Mutations at the interface of a minibinder with CsbD

The target is the general stress protein CsbD from Betaproteobacteria: MTWDTIQGNWPHLTGQAKFRWDMLSGADLRSVAGDRGELSARIQERYGVSPEEAHAQVQNWEDSAHSSWLY

The starting design is a 78-residue minibinder: MTEKEKVELFQTRANLLIGFLDNGEDPDSPESIKAAEALKEAAKEIPPKELKKLKKIRRKTFKDFDEKIIDYIFSIIA

The predicted pose of the binder on its target:
Amino acid sequence: MTWDTIQGNWPHLTGQAKFRWDMLSGADLRSVAGDRGELSARIQERYGVSPEEAHAQVQNWEDSAHSSWLY
Amino acid sequence: MTEKEKVELFQTRANLLIGFLDNGEDPDSPESIKAAEALKEAAKEIPPKELKKLKKIRRKTFKDFDEKIIDYIFSIIA
Repeated sequence: MTWDTIQGNWPHLTGQAKFRWDMLSGADLRSVAGDRGELSARIQERYGVSPEEAHAQVQNWEDSAHSSWLY
Repeated sequence: MTEKEKVELFQTRANLLIGFLDNGEDPDSPESIKAAEALKEAAKEIPPKELKKLKKIRRKTFKDFDEKIIDYIFSIIA
């Protein structure tokens, strides 16, 4: 699934994002609004990881994202 | 479907509905009703012992969400 699709369907994907990153709150995820950069920034903040590590986690999650997550 | 695939489907459908309701969607909307039915069907394929474990994972993962959302999800799959 591309990031354009993730962003366009963000309210359907916050539960999967929460499952992946349980230290992000529901409020954190709503404020991200499907923005890749904002998601990375929240991961860095909550998990204390480098920008490079957060970007890798987001890329891995994007690679795992499947259209079945939306229905 | 394999047992692993049934668990993954359950988790996907549970996570979808929990997140959707947390975003303020009306539980009586057509989209919410469809998601709830899909979750209920996925839950039927899970042995009771495994279902109990998956419910515990939901409580832990989503503990900062409105407890009423989690209670509603569990009423669907009771």

All structures and effects on binding described here are computed rather than measured, and reflect how a predictive model judges each interface.

The first variant carries L16V in binder helix 1 and T61V in helix 3. In the starting design, which is the initial working design, L16 rests against target L70 and Y71, and T61 against target K18 and F19. With both mutations, the binder is predicted to grip the target far less well. It cannot be placed reliably, so new contacts are unknown. Valine may be too short to reach the target's C-terminus from position 16, although losing the T61 hydroxyl could also matter.

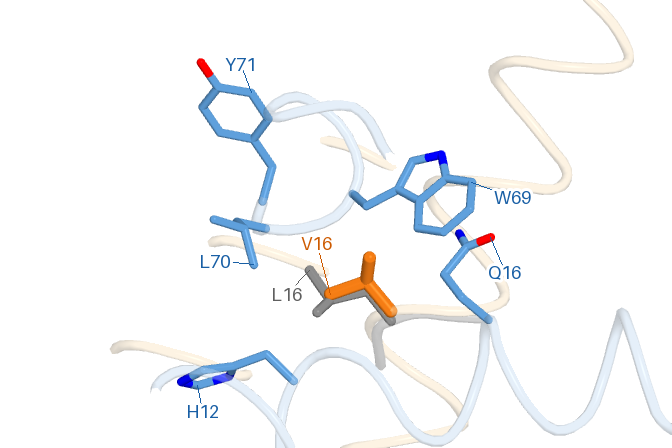
L16V, with the old side chain in gray, the new one in orange, and target H12, Q16, W69, L70 and Y71 in blue. In every panel, a dashed line is a polar contact in that particular model; the text counts only contacts that most of the models share.

T12K replaces a helix 1 threonine that lies against target W69. This binder is predicted to be much looser than the working design, and its position on the target is uncertain. A long, charged side chain probably suits the tryptophan surface less well than a compact, branched one.

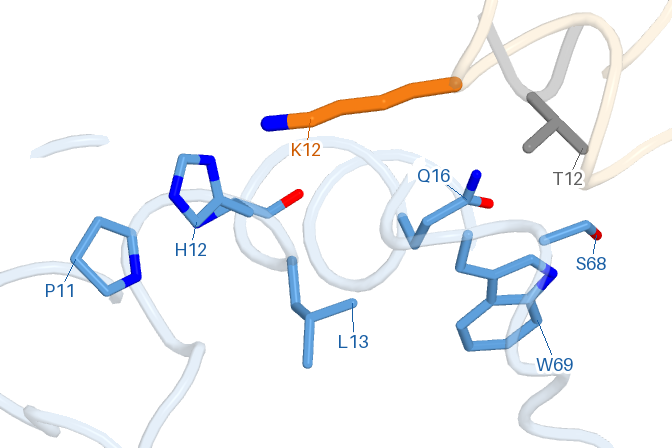
T12K beside target H12, Q16, S68 and W69.

N15Y and F62K alter residues that both meet target G15. Binder N15 also contacts target F19 and hydrogen-bonds to Q16, while F62, in helix 3, touches target K18. Benchmarked against the working design, the variant ranks far lower for predicted binding. No dependable complex emerges. Tyrosine may crowd the close approach that a target glycine allows, and lysine may repel K18.

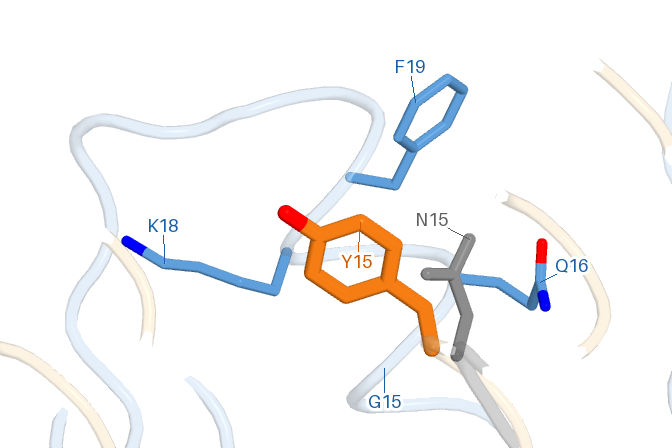
N15Y beside target G15, Q16, K18 and F19.

F20L and E31G change two partners of target H12, which touches the binder's F20 ring and hydrogen-bonds to E31 in helix 2. With these mutations, the computed affinity stays about where it was, and neither is kept. L20 still meets H12, whereas G31 makes no lasting contact, suggesting that neither the ring nor that hydrogen bond is essential.

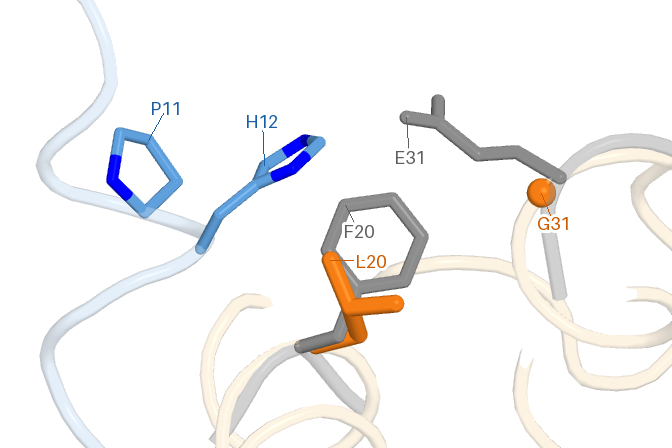
F20L and E31G with target P11 and H12.

D22Y and N23H fall in helix 1. Binder D22 holds target R30 through a salt bridge and a backbone hydrogen bond, and N23 hydrogen-bonds to target T14 and the P11 backbone. With this pair, the modelled grip is far weaker. Y22 keeps the backbone bond and leans on target G26 and R30, while H23 keeps the T14 bond. Contacts also appear elsewhere, but apparently cannot offset losing the salt bridge, the P11 bond and the bond from binder E31 to target H12.

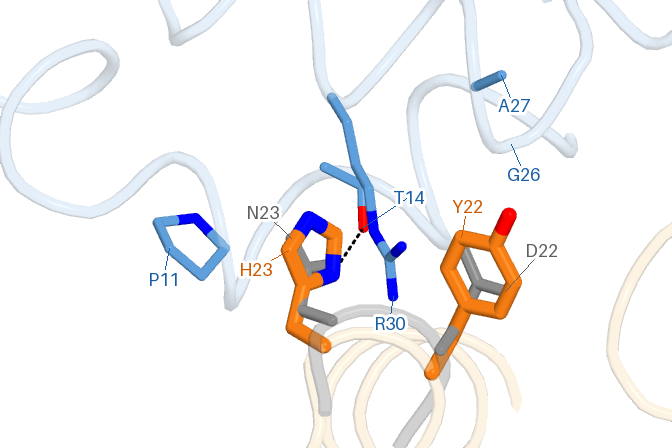
D22Y and N23H with target P11, T14, G26 and R30.

R13M changes a helix 1 arginine that only grazes target Y71, and N15T changes the asparagine seated on target G15, Q16 and F19. The binder is expected to be much looser than the working design. Its placement is unresolved, but threonine may be too short to reproduce the hydrogen bond to Q16. A cost from R13M cannot be excluded.

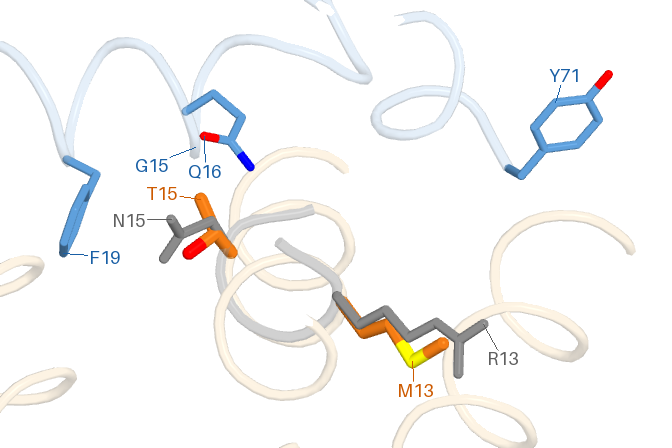
R13M and N15T with target G15, Q16, F19 and Y71.

L16E and G19D put acids in helix 1, where L16 meets target L70 and Y71 and G19 brushes target P11, T14 and G15. Against the working design, this variant ranks far lower for predicted binding. There is no trustworthy complex to inspect. Partly burying a carboxylate at position 16 would be costly, and position 19 may have little room for any side chain.

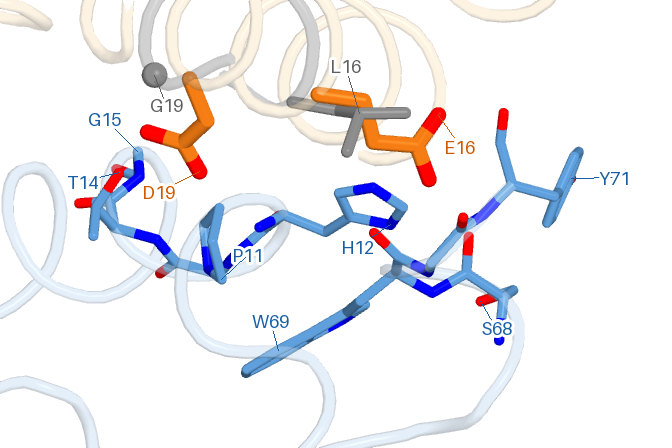
L16E and G19D laid onto the earlier design's pose, near target P11, T14, G15, L70 and Y71.

D22Y is next paired with N23F, again replacing the aspartate that bridges to target R30 and the asparagine that bonds to target P11 and T14. The predicted affinity falls sharply. Y22 lies against target G26 and R30, and F23 spreads over W10, P11, T14 and R30, but the salt bridge and the asparagine's hydrogen bonds are gone. The added aromatic contact seems not to repay these polar losses.

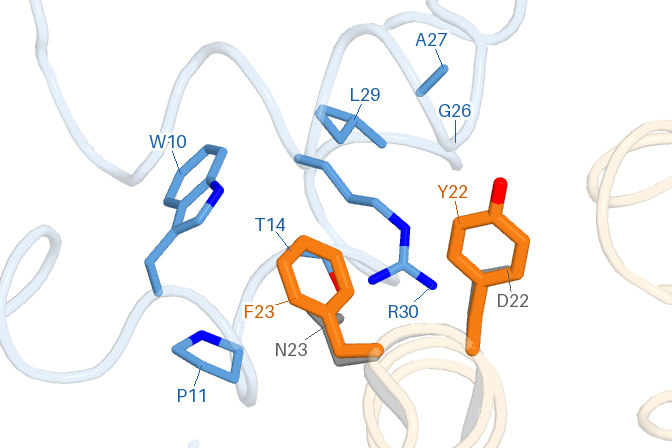
D22Y and N23F with target W10, P11, T14, G26 and R30.

T12I changes the threonine on target W69, and F65Y changes a binder loop residue that rests on target K18 and G26. With both, the binder is predicted to grip better, and it becomes the working design. Each new side chain keeps the same partners. Binder D64 gains a hydrogen bond to the G26 backbone, while D22 loses its backbone bond to target R30. Isoleucine plausibly gives the tryptophan more nonpolar surface while keeping threonine's branching, though the gain could belong to either mutation.

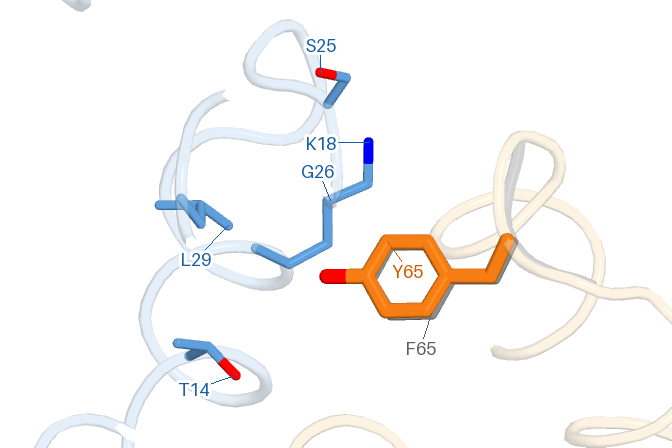
F65Y beside target K18, S25, G26 and L29.

I12T restores threonine opposite target W69, and F20Y adds a hydroxyl to the ring touching target H12. The binder is modelled as much looser than the working design. Both positions retain their partners, so the contacts do not explain the drop. It fits a preference for isoleucine at position 12, but also a penalty for the new hydroxyl at position 20.

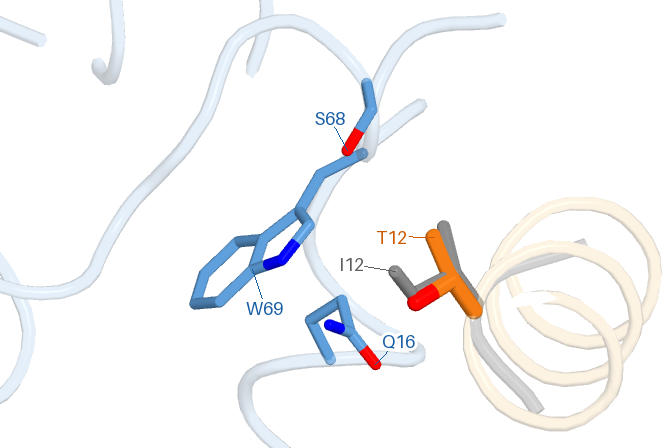
I12T beside target Q16, S68 and W69.

Y65E exchanges the loop tyrosine lying on target K18 and G26 for an acid. Compared with the working design, the variant ranks lower for predicted binding. E65 finds no stable partner, not even the oppositely charged K18, and other contacts shift, with binder T61 leaving K18 and L16 leaving target L70. This site appears to reward a ring against the target more than a complementary charge.

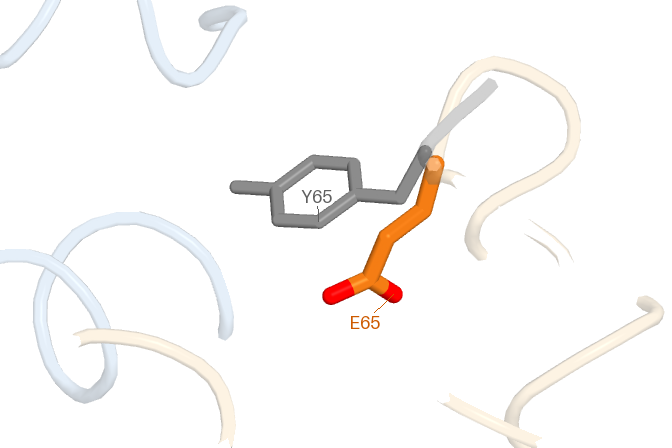
Y65E, with the old binder laid onto the new pose and no target residue near enough to be drawn.

I12L and L16E alter the binder residues that cover target W69, L70 and Y71. With these mutations, the computed affinity falls steeply, and no reliable arrangement is found. Glutamate at position 16 again accompanies a large loss, which casts suspicion on its charge, although leucine's different branching may also fit W69 poorly.

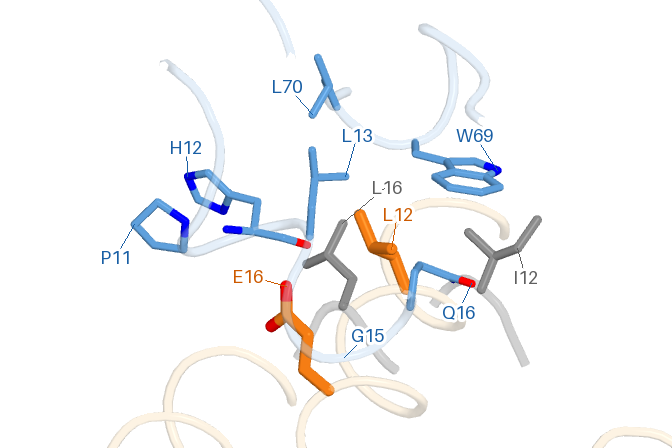
I12L and L16E with target H12, Q16, W69 and L70.

L16H alone replaces the leucine touching target L70 and Y71. The predicted grip improves, and the mutation joins T12I and F65Y in the working design. H16 preserves those contacts and adds hydrogen bonds to target H12 and the Y71 backbone. Binder D22 regains its backbone bond to target R30 as D64 loses its bond to target G26. Histidine probably suits this partly polar site because its compact ring can both fill space and form hydrogen bonds.

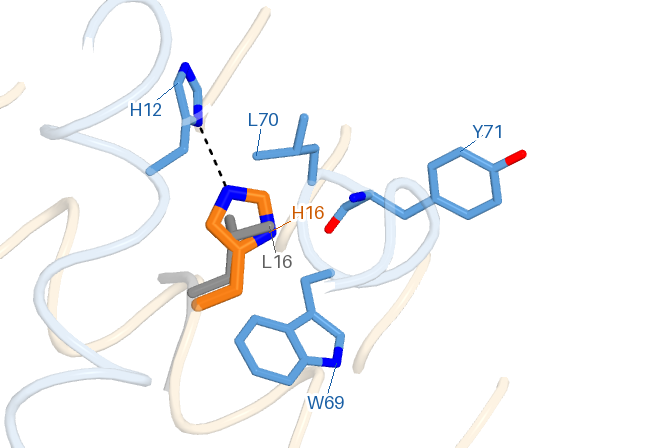
L16H among target H12, W69, L70 and Y71.

N23Y replaces the asparagine that bonds to target P11 and T14 and now also touches R30, while R58L changes a helix 3 residue with no persistent target contact. This binder is predicted to be tighter than the working design, and both mutations are carried forward. Y23 lies across target W10, P11, T14 and R30, and L58 still has no regular partner. The broader contact at position 23, here with the D22 salt bridge intact, is the likelier cause, but an indirect effect of R58L remains possible.

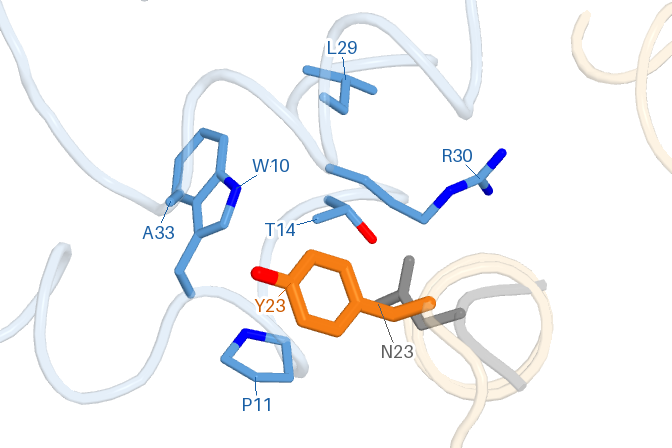
N23Y among target W10, P11, T14, L29, R30 and A33.

H16Y enlarges the ring that bonds to target H12 and Y71, and Y23F removes the hydroxyl from the ring covering target W10, P11, T14 and R30. Benchmarked against the working design, the variant ranks far lower for computed binding. F23 keeps the same neighbours, and Y16 still bonds to H12 but not to the Y71 backbone. Backbone bonds from binder G19 to target T14 and from D22 to target R30 also disappear as others form. The larger ring may displace helix 1, or the Y23 hydroxyl may matter in a way the contacts do not reveal.

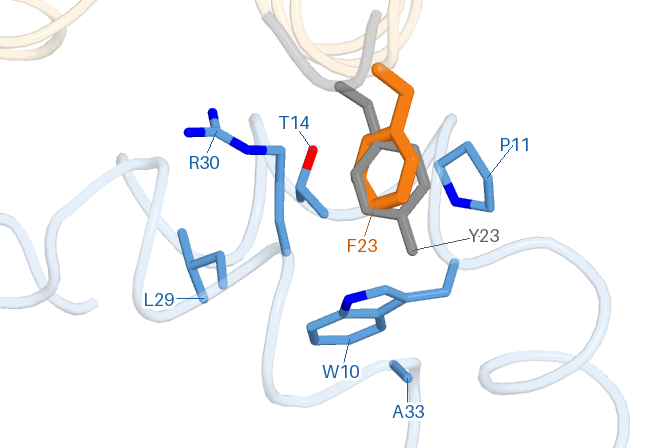
Y23F among target W10, P11, T14, L29, R30 and A33.

D22L replaces the aspartate paired with target R30, and Y65M replaces the tyrosine on target K18 and G26. With these mutations, the predicted affinity falls. L22 touches G26 and keeps the backbone bond to R30 but cannot form a salt bridge, and M65 reaches only K18. Either the lost charge or the lost ring could account for the decline.

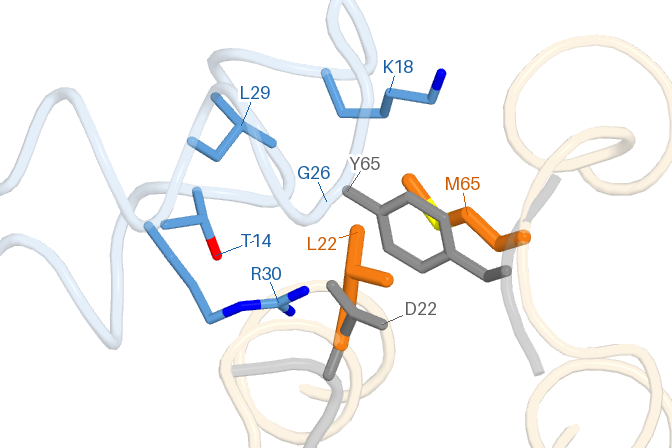
D22L and Y65M with target T14, K18, G26, L29 and R30.

The best design overall carries T12I, L16H, N23Y, R58L and F65Y. Its interface is modelled with confidence, and it is predicted to bind far better than the starting design.

Its sequence is: MTEKEKVELFQIRANHLIGFLDYGEDPDSPESIKAAEALKEAAKEIPPKELKKLKKILRKTFKDYDEKIIDYIFSIIA

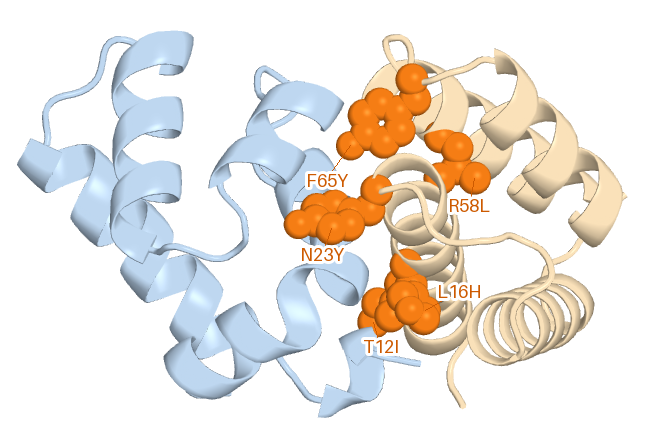
The whole final complex, with the target in pale blue, the binder in pale orange and the side chains that differ from the start as orange spheres.

The predictions favor a binder whose helix 1 carries most of the interface. Toward the target's C-terminus, they favor a branched, nonpolar isoleucine at position 12 against W69, and a histidine at position 16 that touches L70 while hydrogen-bonding to H12 and Y71. Along the same helix, the favored design keeps asparagine at 15 for target Q16, glycine at 19 close to target T14 and aspartate at 22 for target R30, and places tyrosine at 23 over target W10 and P11. Binder T61, F62 and D64 gather around target K18, together with an aromatic ring at position 65.

The clearest choices to avoid, each predicted to weaken binding by itself, are lysine at position 12 and glutamate at 65. Evidence from paired mutations, which is less certain, also argues against acids at 16 or 19, valine or tyrosine at 16, histidine or phenylalanine at 23, lysine at 62, and giving up the binder's N15 or D22.